Researcher: This site, on the C-terminal domain of a BetI-type transcriptional repressor from Streptomycetaceae, mixes greasy helical surfaces with charged side chains. How does a nanobody cover the first while accommodating the second?

The target: MLSRQVPARERLDAFVDLYLPDGHRDPRWTLWLEVWNRSTTADDETRVRQRELELAWHRDLVALLAEGISRGEFRAVDADRFAVRTRALLDGFGTYLVVGLPGIDREQVLGHVGEHLDTSLLPASSI

The starting nanobody, numbered sequentially rather than by an antibody scheme: DVQLVESGGGLVQAGGSLGLSCAASGTTSRIPTMGWYRQAPGKQREMVATSTITGNTEYADSAKGRFTISRDNAKNTVYLQMNSLKPEDTAVYYCNYVILGPFGLALEYWGQGTQVTVSS

Co-folded model of the target and the binder:
């Protein structure tokens, strides 16, 4: 991961690249589906701990977005809500990749995510 | 699974320096959040420093300016350089590893701890 002096948009690209599966039958994403399935029978204590861990890393993504906003690199969006939507998008595309959906490859997914980030986060031309 | 091994603890005089390291083994092929926590006798475990997947670092107020977290992703190793040590820094230091997954899932691992003792 590059230093904090690297533009926030590039750091976000690095995050996306690390998040997504390599492709069809990616063994780590297959393992995560098993973890997810087991969580459906987890007791309350386990579910509370899992949420604590999720909130911590979610805040890390929110902090990256907020830094980009404060530096004027991103327009002023609700960083928390944007992070939720972005993670859902990545989960959806990641699922398409790992199941091998015809007509969808990793380069196309990166293109779709990149376009969404550009149109949603980058400042409009000033008037 | 993932196993964490801390090293570098010991006894040091106030004002001195000490470097901690923590190596992870097992299935850690993607970049986790890594961190250092400490627990002094009779106190709750507290965050000292964290290094996240996005490149962010965070320090407890008591550590800012004196401690530096760094990581070597190729070796799955996290380091804590501790300078200008004070007796208040005496604690068991724990390495923490959080592997993030899709669907809001995470896996967390802790090391066994390494003792740091700062004499006056």
């Amino acid at each position: 991961m590059l230093s904090r002096q690297v533009p926030a948009r590039e750091r976000l690209d690095a995050f996306v690249d690390l998040y997504l599966p390599d492709g069809h039958r990616d063994p780590r994403w297959t393992l995560w589906l098993e973890v997810w399935n087991r969580s459906t029978t987890a007791d309350d204590e386990t579910r509370v701990r899992q949420r604590e861990l999720e909130l911590a890393w979610h805040r890390d993504l929110v902090a990256l977005l907020a830094e980009g906003i404060s530096r004027g690199e991103f327009r002023a969006v609700d960083a928390d809500r944007f992070a939720v939507r972005t993670r859902a998008l990545l989960d959806g595309f990641g699922t398409y990749l790992v199941v091998g959906l015809p007509g969808i490859d990793r380069e196309q997914v990166l293109g779709h995510v990149g376009e969404h980030l550009d149109t949603s986060l980058l400042p409009a031309s000033s008037i | 699974d993932v196993q964490l091994v801390e090293s570098g603890g010991g006894l040091v005089q106030a004002g001195g320096s000490l470097g901690l390291s923590c190596a992870a083994s097992g299935t850690t092929s993607r970049i986790p959040t890594m961190g250092w926590y400490r627990q002094a006798p009779g106190k709750q475990r507290e965050m000292v420093a964290t290094s996240t997947i996005t490149g962010n670092t965070e320090y407890a107020d008591s550590a800012k300016g004196r401690f530096t977290i760094s990581r070597d992703n190729a070796k799955n190793t996290v380091y804590l350089q501790m300078n200008s040590l004070k007796p208040e820094d005496t604690a068991v230091y724990y390495c923490n590893y959080v592997i993030l997954g899709p669907f809001g899932l995470a896996l967390e691992y802790w090391g066994q701890g390494t003792q740091v003792t700062v004499s006056s």

Modeller: Every structure and change in binding here is predicted, not measured.

Researcher: Binder I53 rests on target F15 and L18, N56 hydrogen-bonds to target R11 and D60, and A106 meets target Q50 and L53. With I53->R, N56->S and A106->P, gain, loss or no real change?

Modeller: A large predicted loss, with no reliable pose. Burying arginine could be costly, but the substitutions can't be separated.

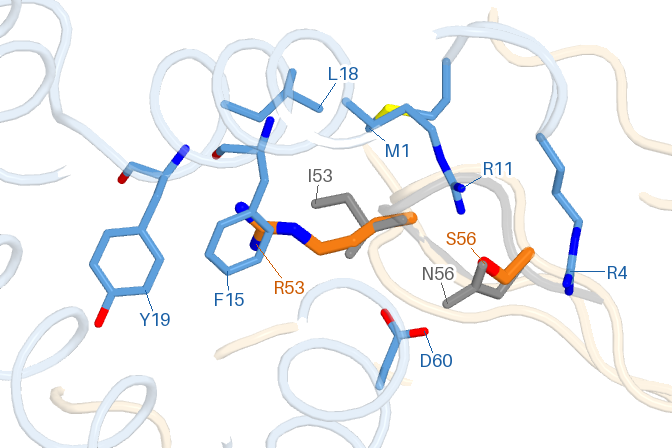
I53->R and N56->S overlaid on the earlier pose near target R11, F15, L18 and D60, with old side chains gray, new ones orange and target residues blue. The close-ups each come from a single predicted structure, whose polar contacts are dashed; the text goes by what most predictions agree on, which may be fewer bonds.

Researcher: Binder T33, in CDR1, has no steady contact. Is T33->R worth keeping?

Modeller: Yes, predicted binding improves, so it carries forward. Arginine lies against target A56 and forms a salt bridge with D60, which probably outweighs the hydrogen bonds binder T52 and T54 lose there.

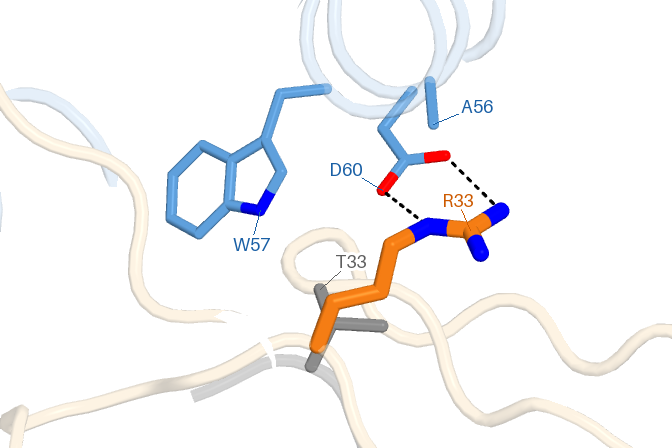
T33->R beside target A56, W57 and D60.

Researcher: Binder P102, in CDR3, sits against target W29, W32 and D91. Does P102->F make a better or worse binder?

Modeller: Worse, by prediction. Phenylalanine keeps target W32 and reaches P21 and V98, but leaves W29 and D91. Proline's compact ring may fit better.

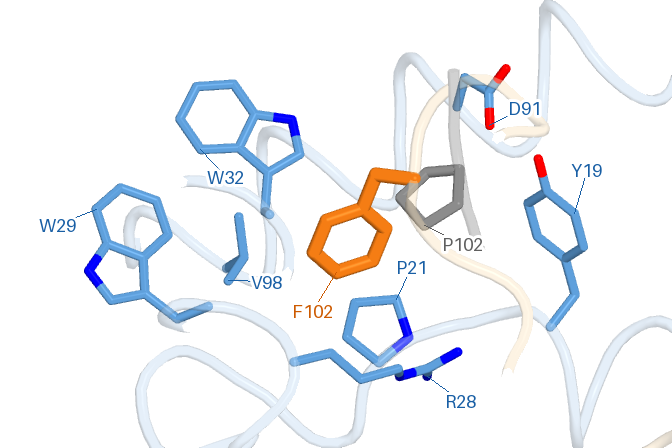
P102->F among target P21, W29, W32 and V98.

Researcher: And P102->Y, against the same tryptophans: gain or loss?

Modeller: A large computed loss, without a dependable pose. Again, bulk or lost rigidity may be responsible.

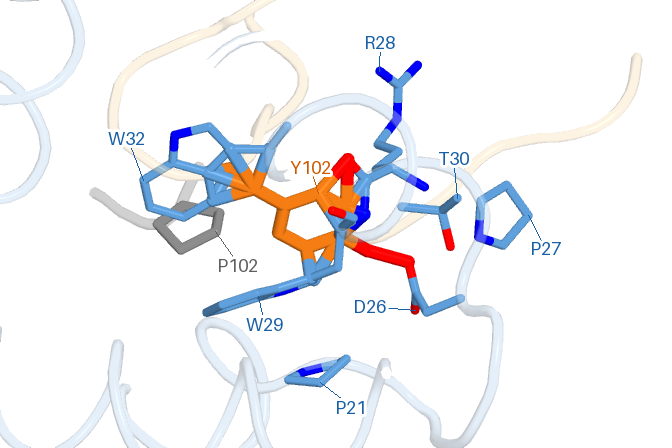
P102->Y near target P21, W29 and W32.

Researcher: Binder P32 has no steady contact, I53 now touches target F15, W57 and D60, and F103 meets target L33, W36 and D91. Are P32->F, I53->F and F103->L worth adopting?

Modeller: Yes, predicted binding improves, and all three stay. F32 covers target F15, L18, W57 and D60; F53 covers target L2, A14, F15 and L18. L103 keeps the backbone hydrogen bond to target D91, while binder R33 loses its salt bridge. Broader hydrophobic burial plausibly helps, though no single substitution can be credited.

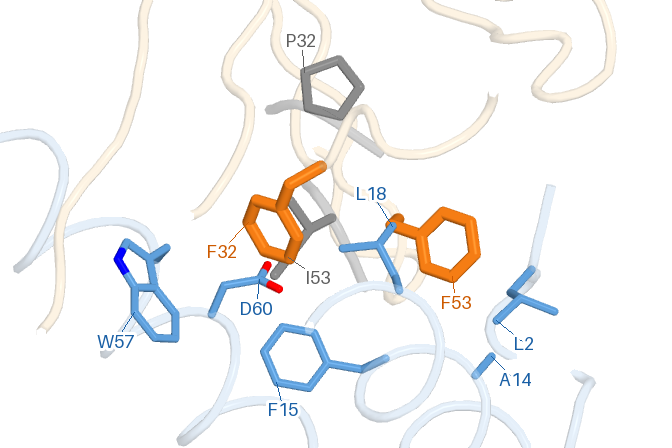
I53->F and P32->F beside target L2, A14, F15, L18 and W57.

Researcher: Binder T54, in CDR2, touches target F15 and L64 and hydrogen-bonds to R11 and D60. Better or worse with T54->I?

Modeller: Better in the predictions, making this the best design so far. Isoleucine keeps the backbone bond to target R11 and packs against F15, D60 and L64. That greasy neighbourhood apparently values extra carbon over a hydroxyl.

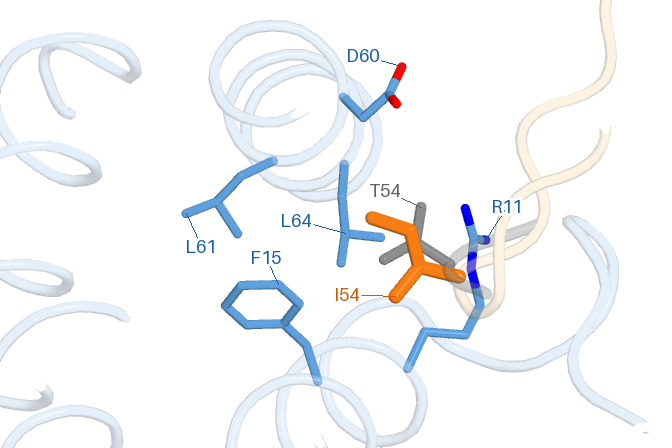
T54->I among target R11, F15, D60 and L64.

Researcher: Binder T52 grazes target D60, N56 rests on it, and E108 pairs with target R49 and touches L53. What comes of T52->S, N56->S and E108->D?

Modeller: A large predicted loss. The serines only brush the target, D108 holds no contact, and the pose shifts, pulling binder F32 off target F15 and L18. The shorter side chains may lack reach.

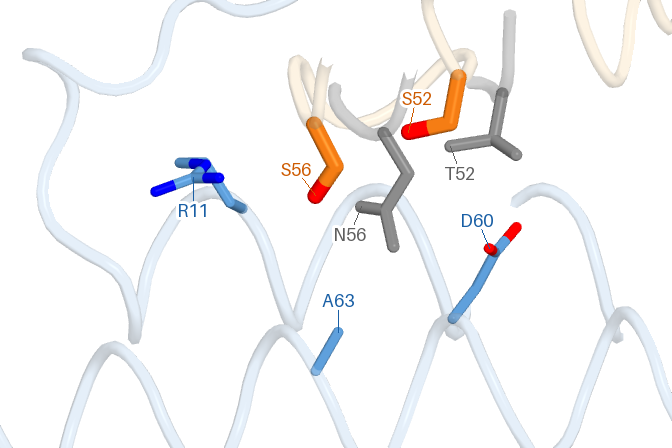
N56->S and T52->S near target R11, D60 and A63.

Researcher: Is E108->D worth keeping alone, with the same charge facing target R49?

Modeller: No, predicted binding declines. The salt bridge and target L53 contact vanish, and the pose moves. Aspartate seems one carbon too short.

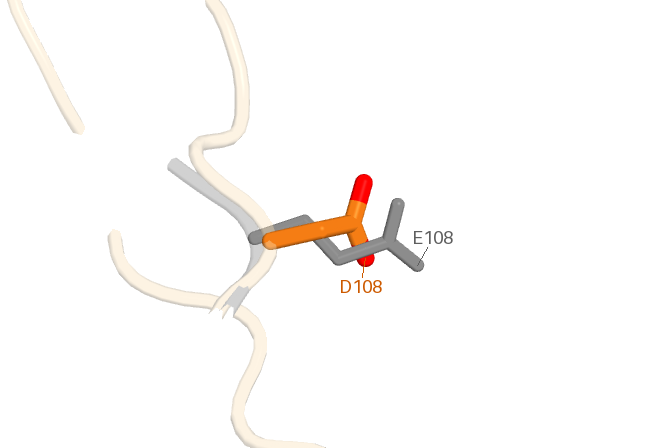
E108->D, with the old binder overlaid on the new pose and no target residue close enough to draw.

Researcher: Does E108->G, replacing that same salt-bridging glutamate, make a better or worse binder?

Modeller: Far worse, as modelled. Glycine holds no contact, and binder F32 again leaves target F15 and L18. Glutamate probably anchors the whole orientation.

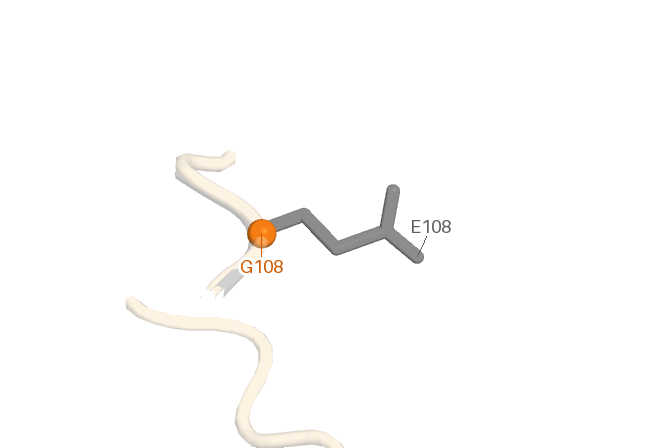
E108->G, with the old binder overlaid on the new pose and no target residue within drawing range.

Researcher: Binder R30, in CDR1, now forms a salt bridge with target D17 and leans on L18. Gain or loss from R30->E?

Modeller: A predicted loss. Glutamate only skims target L18 and R28, and the pose shifts. Its charge presumably cannot sit comfortably by D17.

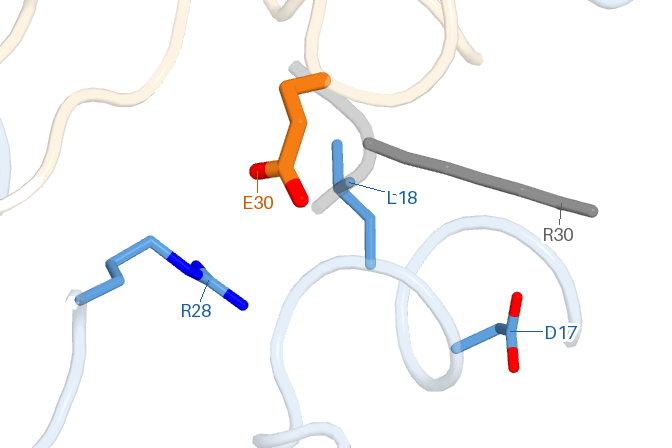
R30->E near target D17, L18 and R28.

Researcher: Would R30->L be worth keeping at that spot by target D17 and L18?

Modeller: No, predicted binding falls sharply. Leucine contacts target L18 and Y19, but the salt bridge goes and binder F32 loses L18. Packing apparently cannot replace the charge pair.

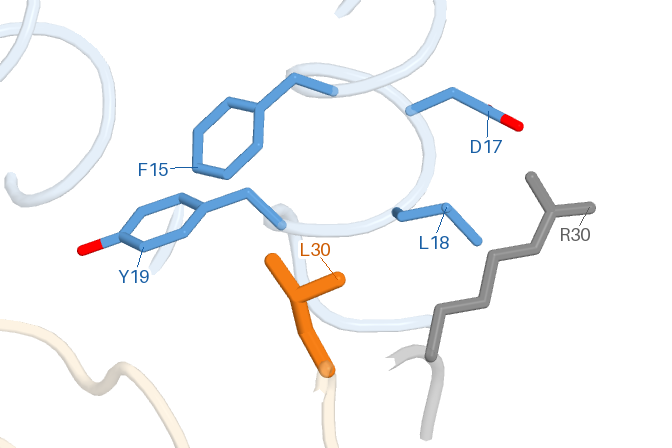
R30->L beside target D17, L18 and Y19.

Researcher: Binder I54 sits by target F15 and L64, A106 by Q50 and L53, and E108 by R49. Better or worse with I54->N, A106->F and E108->F?

Modeller: Far worse by prediction, with no trustworthy pose. Losing the glutamate could suffice, but the individual effects are unresolved.

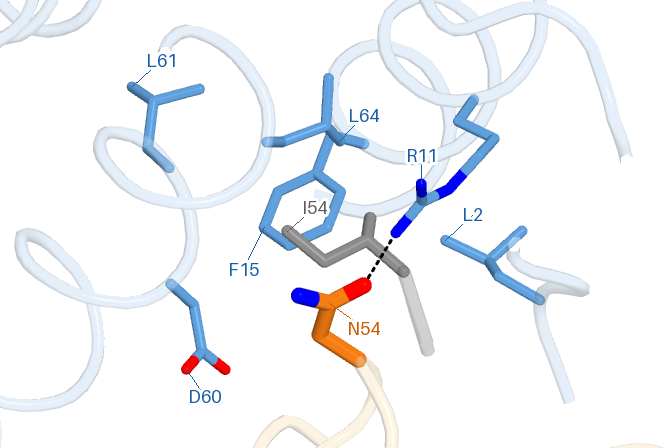
I54->N near target R11, F15, D60 and L64.

Researcher: Binder N56 touches target D60, P102 the tryptophans W29 and W32, and A106 target Q50 and L53. Gain or loss from N56->Y, P102->M and A106->N?

Modeller: A large predicted loss. No pose is reliable, so contacts can't explain it.

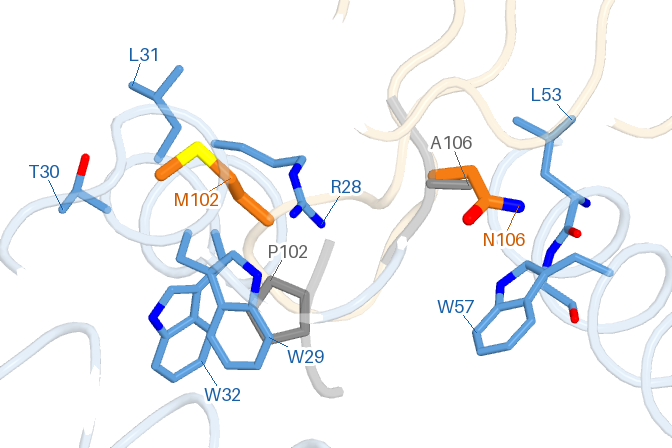
P102->M and A106->N overlaid on the earlier pose near target W29, W32 and L53.

Researcher: Is P102->N alone worth adopting against target W29 and W32?

Modeller: No, computed binding declines. Asparagine trades the tryptophans for a backbone hydrogen bond with target R28, and the pose shifts. Since this small residue also does worse, proline's shape and rigidity probably matter beyond size.

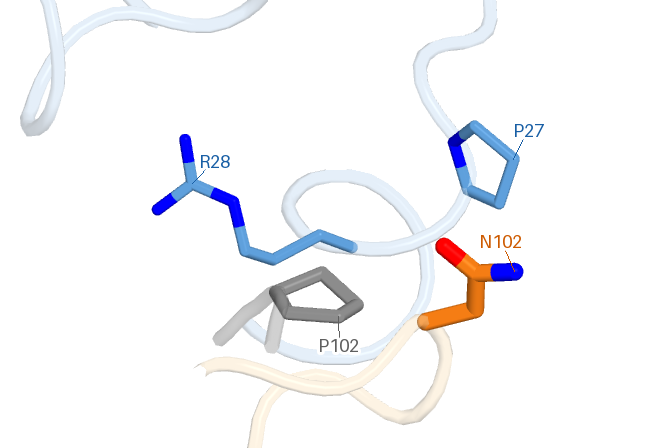
P102->N near target P27 and R28, with the old binder overlaid on the new pose.

Researcher: Binder R30 pairs with target D17, V98 grazes target L53, and L107 has no steady contact. Better or worse with R30->Y, V98->F and L107->F?

Modeller: Much worse in the predictions, with no credible pose. That fits the other R30 variants, though either phenylalanine could contribute.

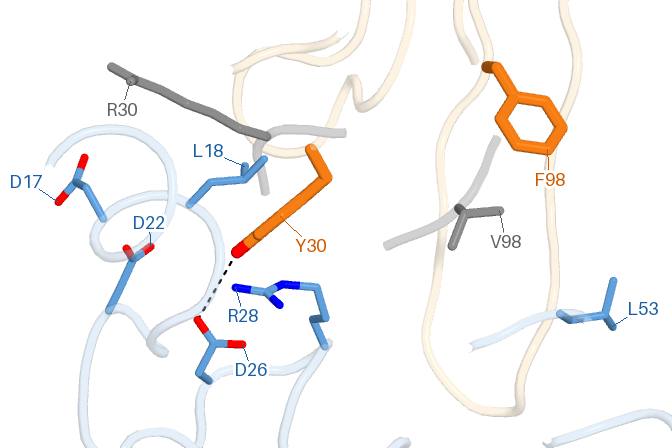
R30->Y and V98->F near target D17, L18 and L53.

Researcher: Binder L100, in CDR3, nestles against target F15, Y19 and W57, its backbone bonded to R28. Gain or loss from L100->F?

Modeller: A large predicted loss. Phenylalanine retains only target W57, and binder L103 loses its backbone bond to target Y19. The flat ring probably fits poorly where branched leucine sits.

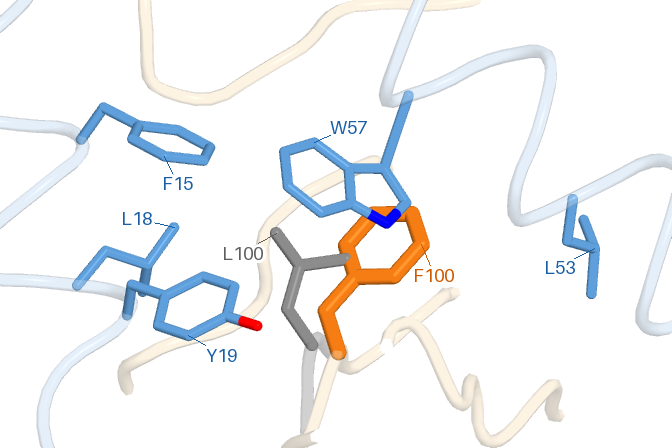
L100->F among target F15, Y19 and W57.

Researcher: Which design comes out best overall?

Modeller: The one carrying P32->F, T33->R, I53->F, T54->I and F103->L, predicted to bind far better than the start, with a confidently modelled interface.

Its sequence: DVQLVESGGGLVQAGGSLGLSCAASGTTSRIFRMGWYRQAPGKQREMVATSTFIGNTEYADSAKGRFTISRDNAKNTVYLQMNSLKPEDTAVYYCNYVILGPLGLALEYWGQGTQVTVSS

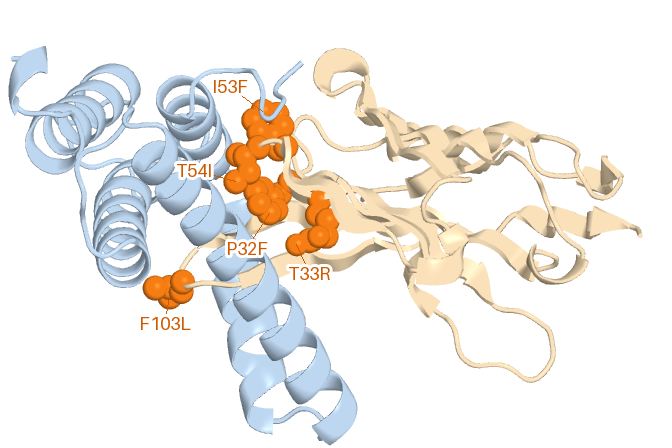
The final complex, with the target pale blue, the binder pale orange and side chains differing from the start as orange spheres.

Researcher: So what does this target want from a binder?

Modeller: The predictions favor hydrophobic cover around target F15, L18, W57 and L64, supplied by binder F32, F53 and I54, though the phenylalanines are only assessed within a group. CDR3 does best with leucine at 100 and compact proline at 102, with backbone hydrogen bonds reaching target Y19, R28, Q50, W57 and D91. Two long charged side chains appear to hold the pose: binder R30 to target D17, and binder E108 to target R49. The predictions argue against shortening that glutamate, removing either charge, putting an aromatic ring at binder 100, or replacing the proline at 102.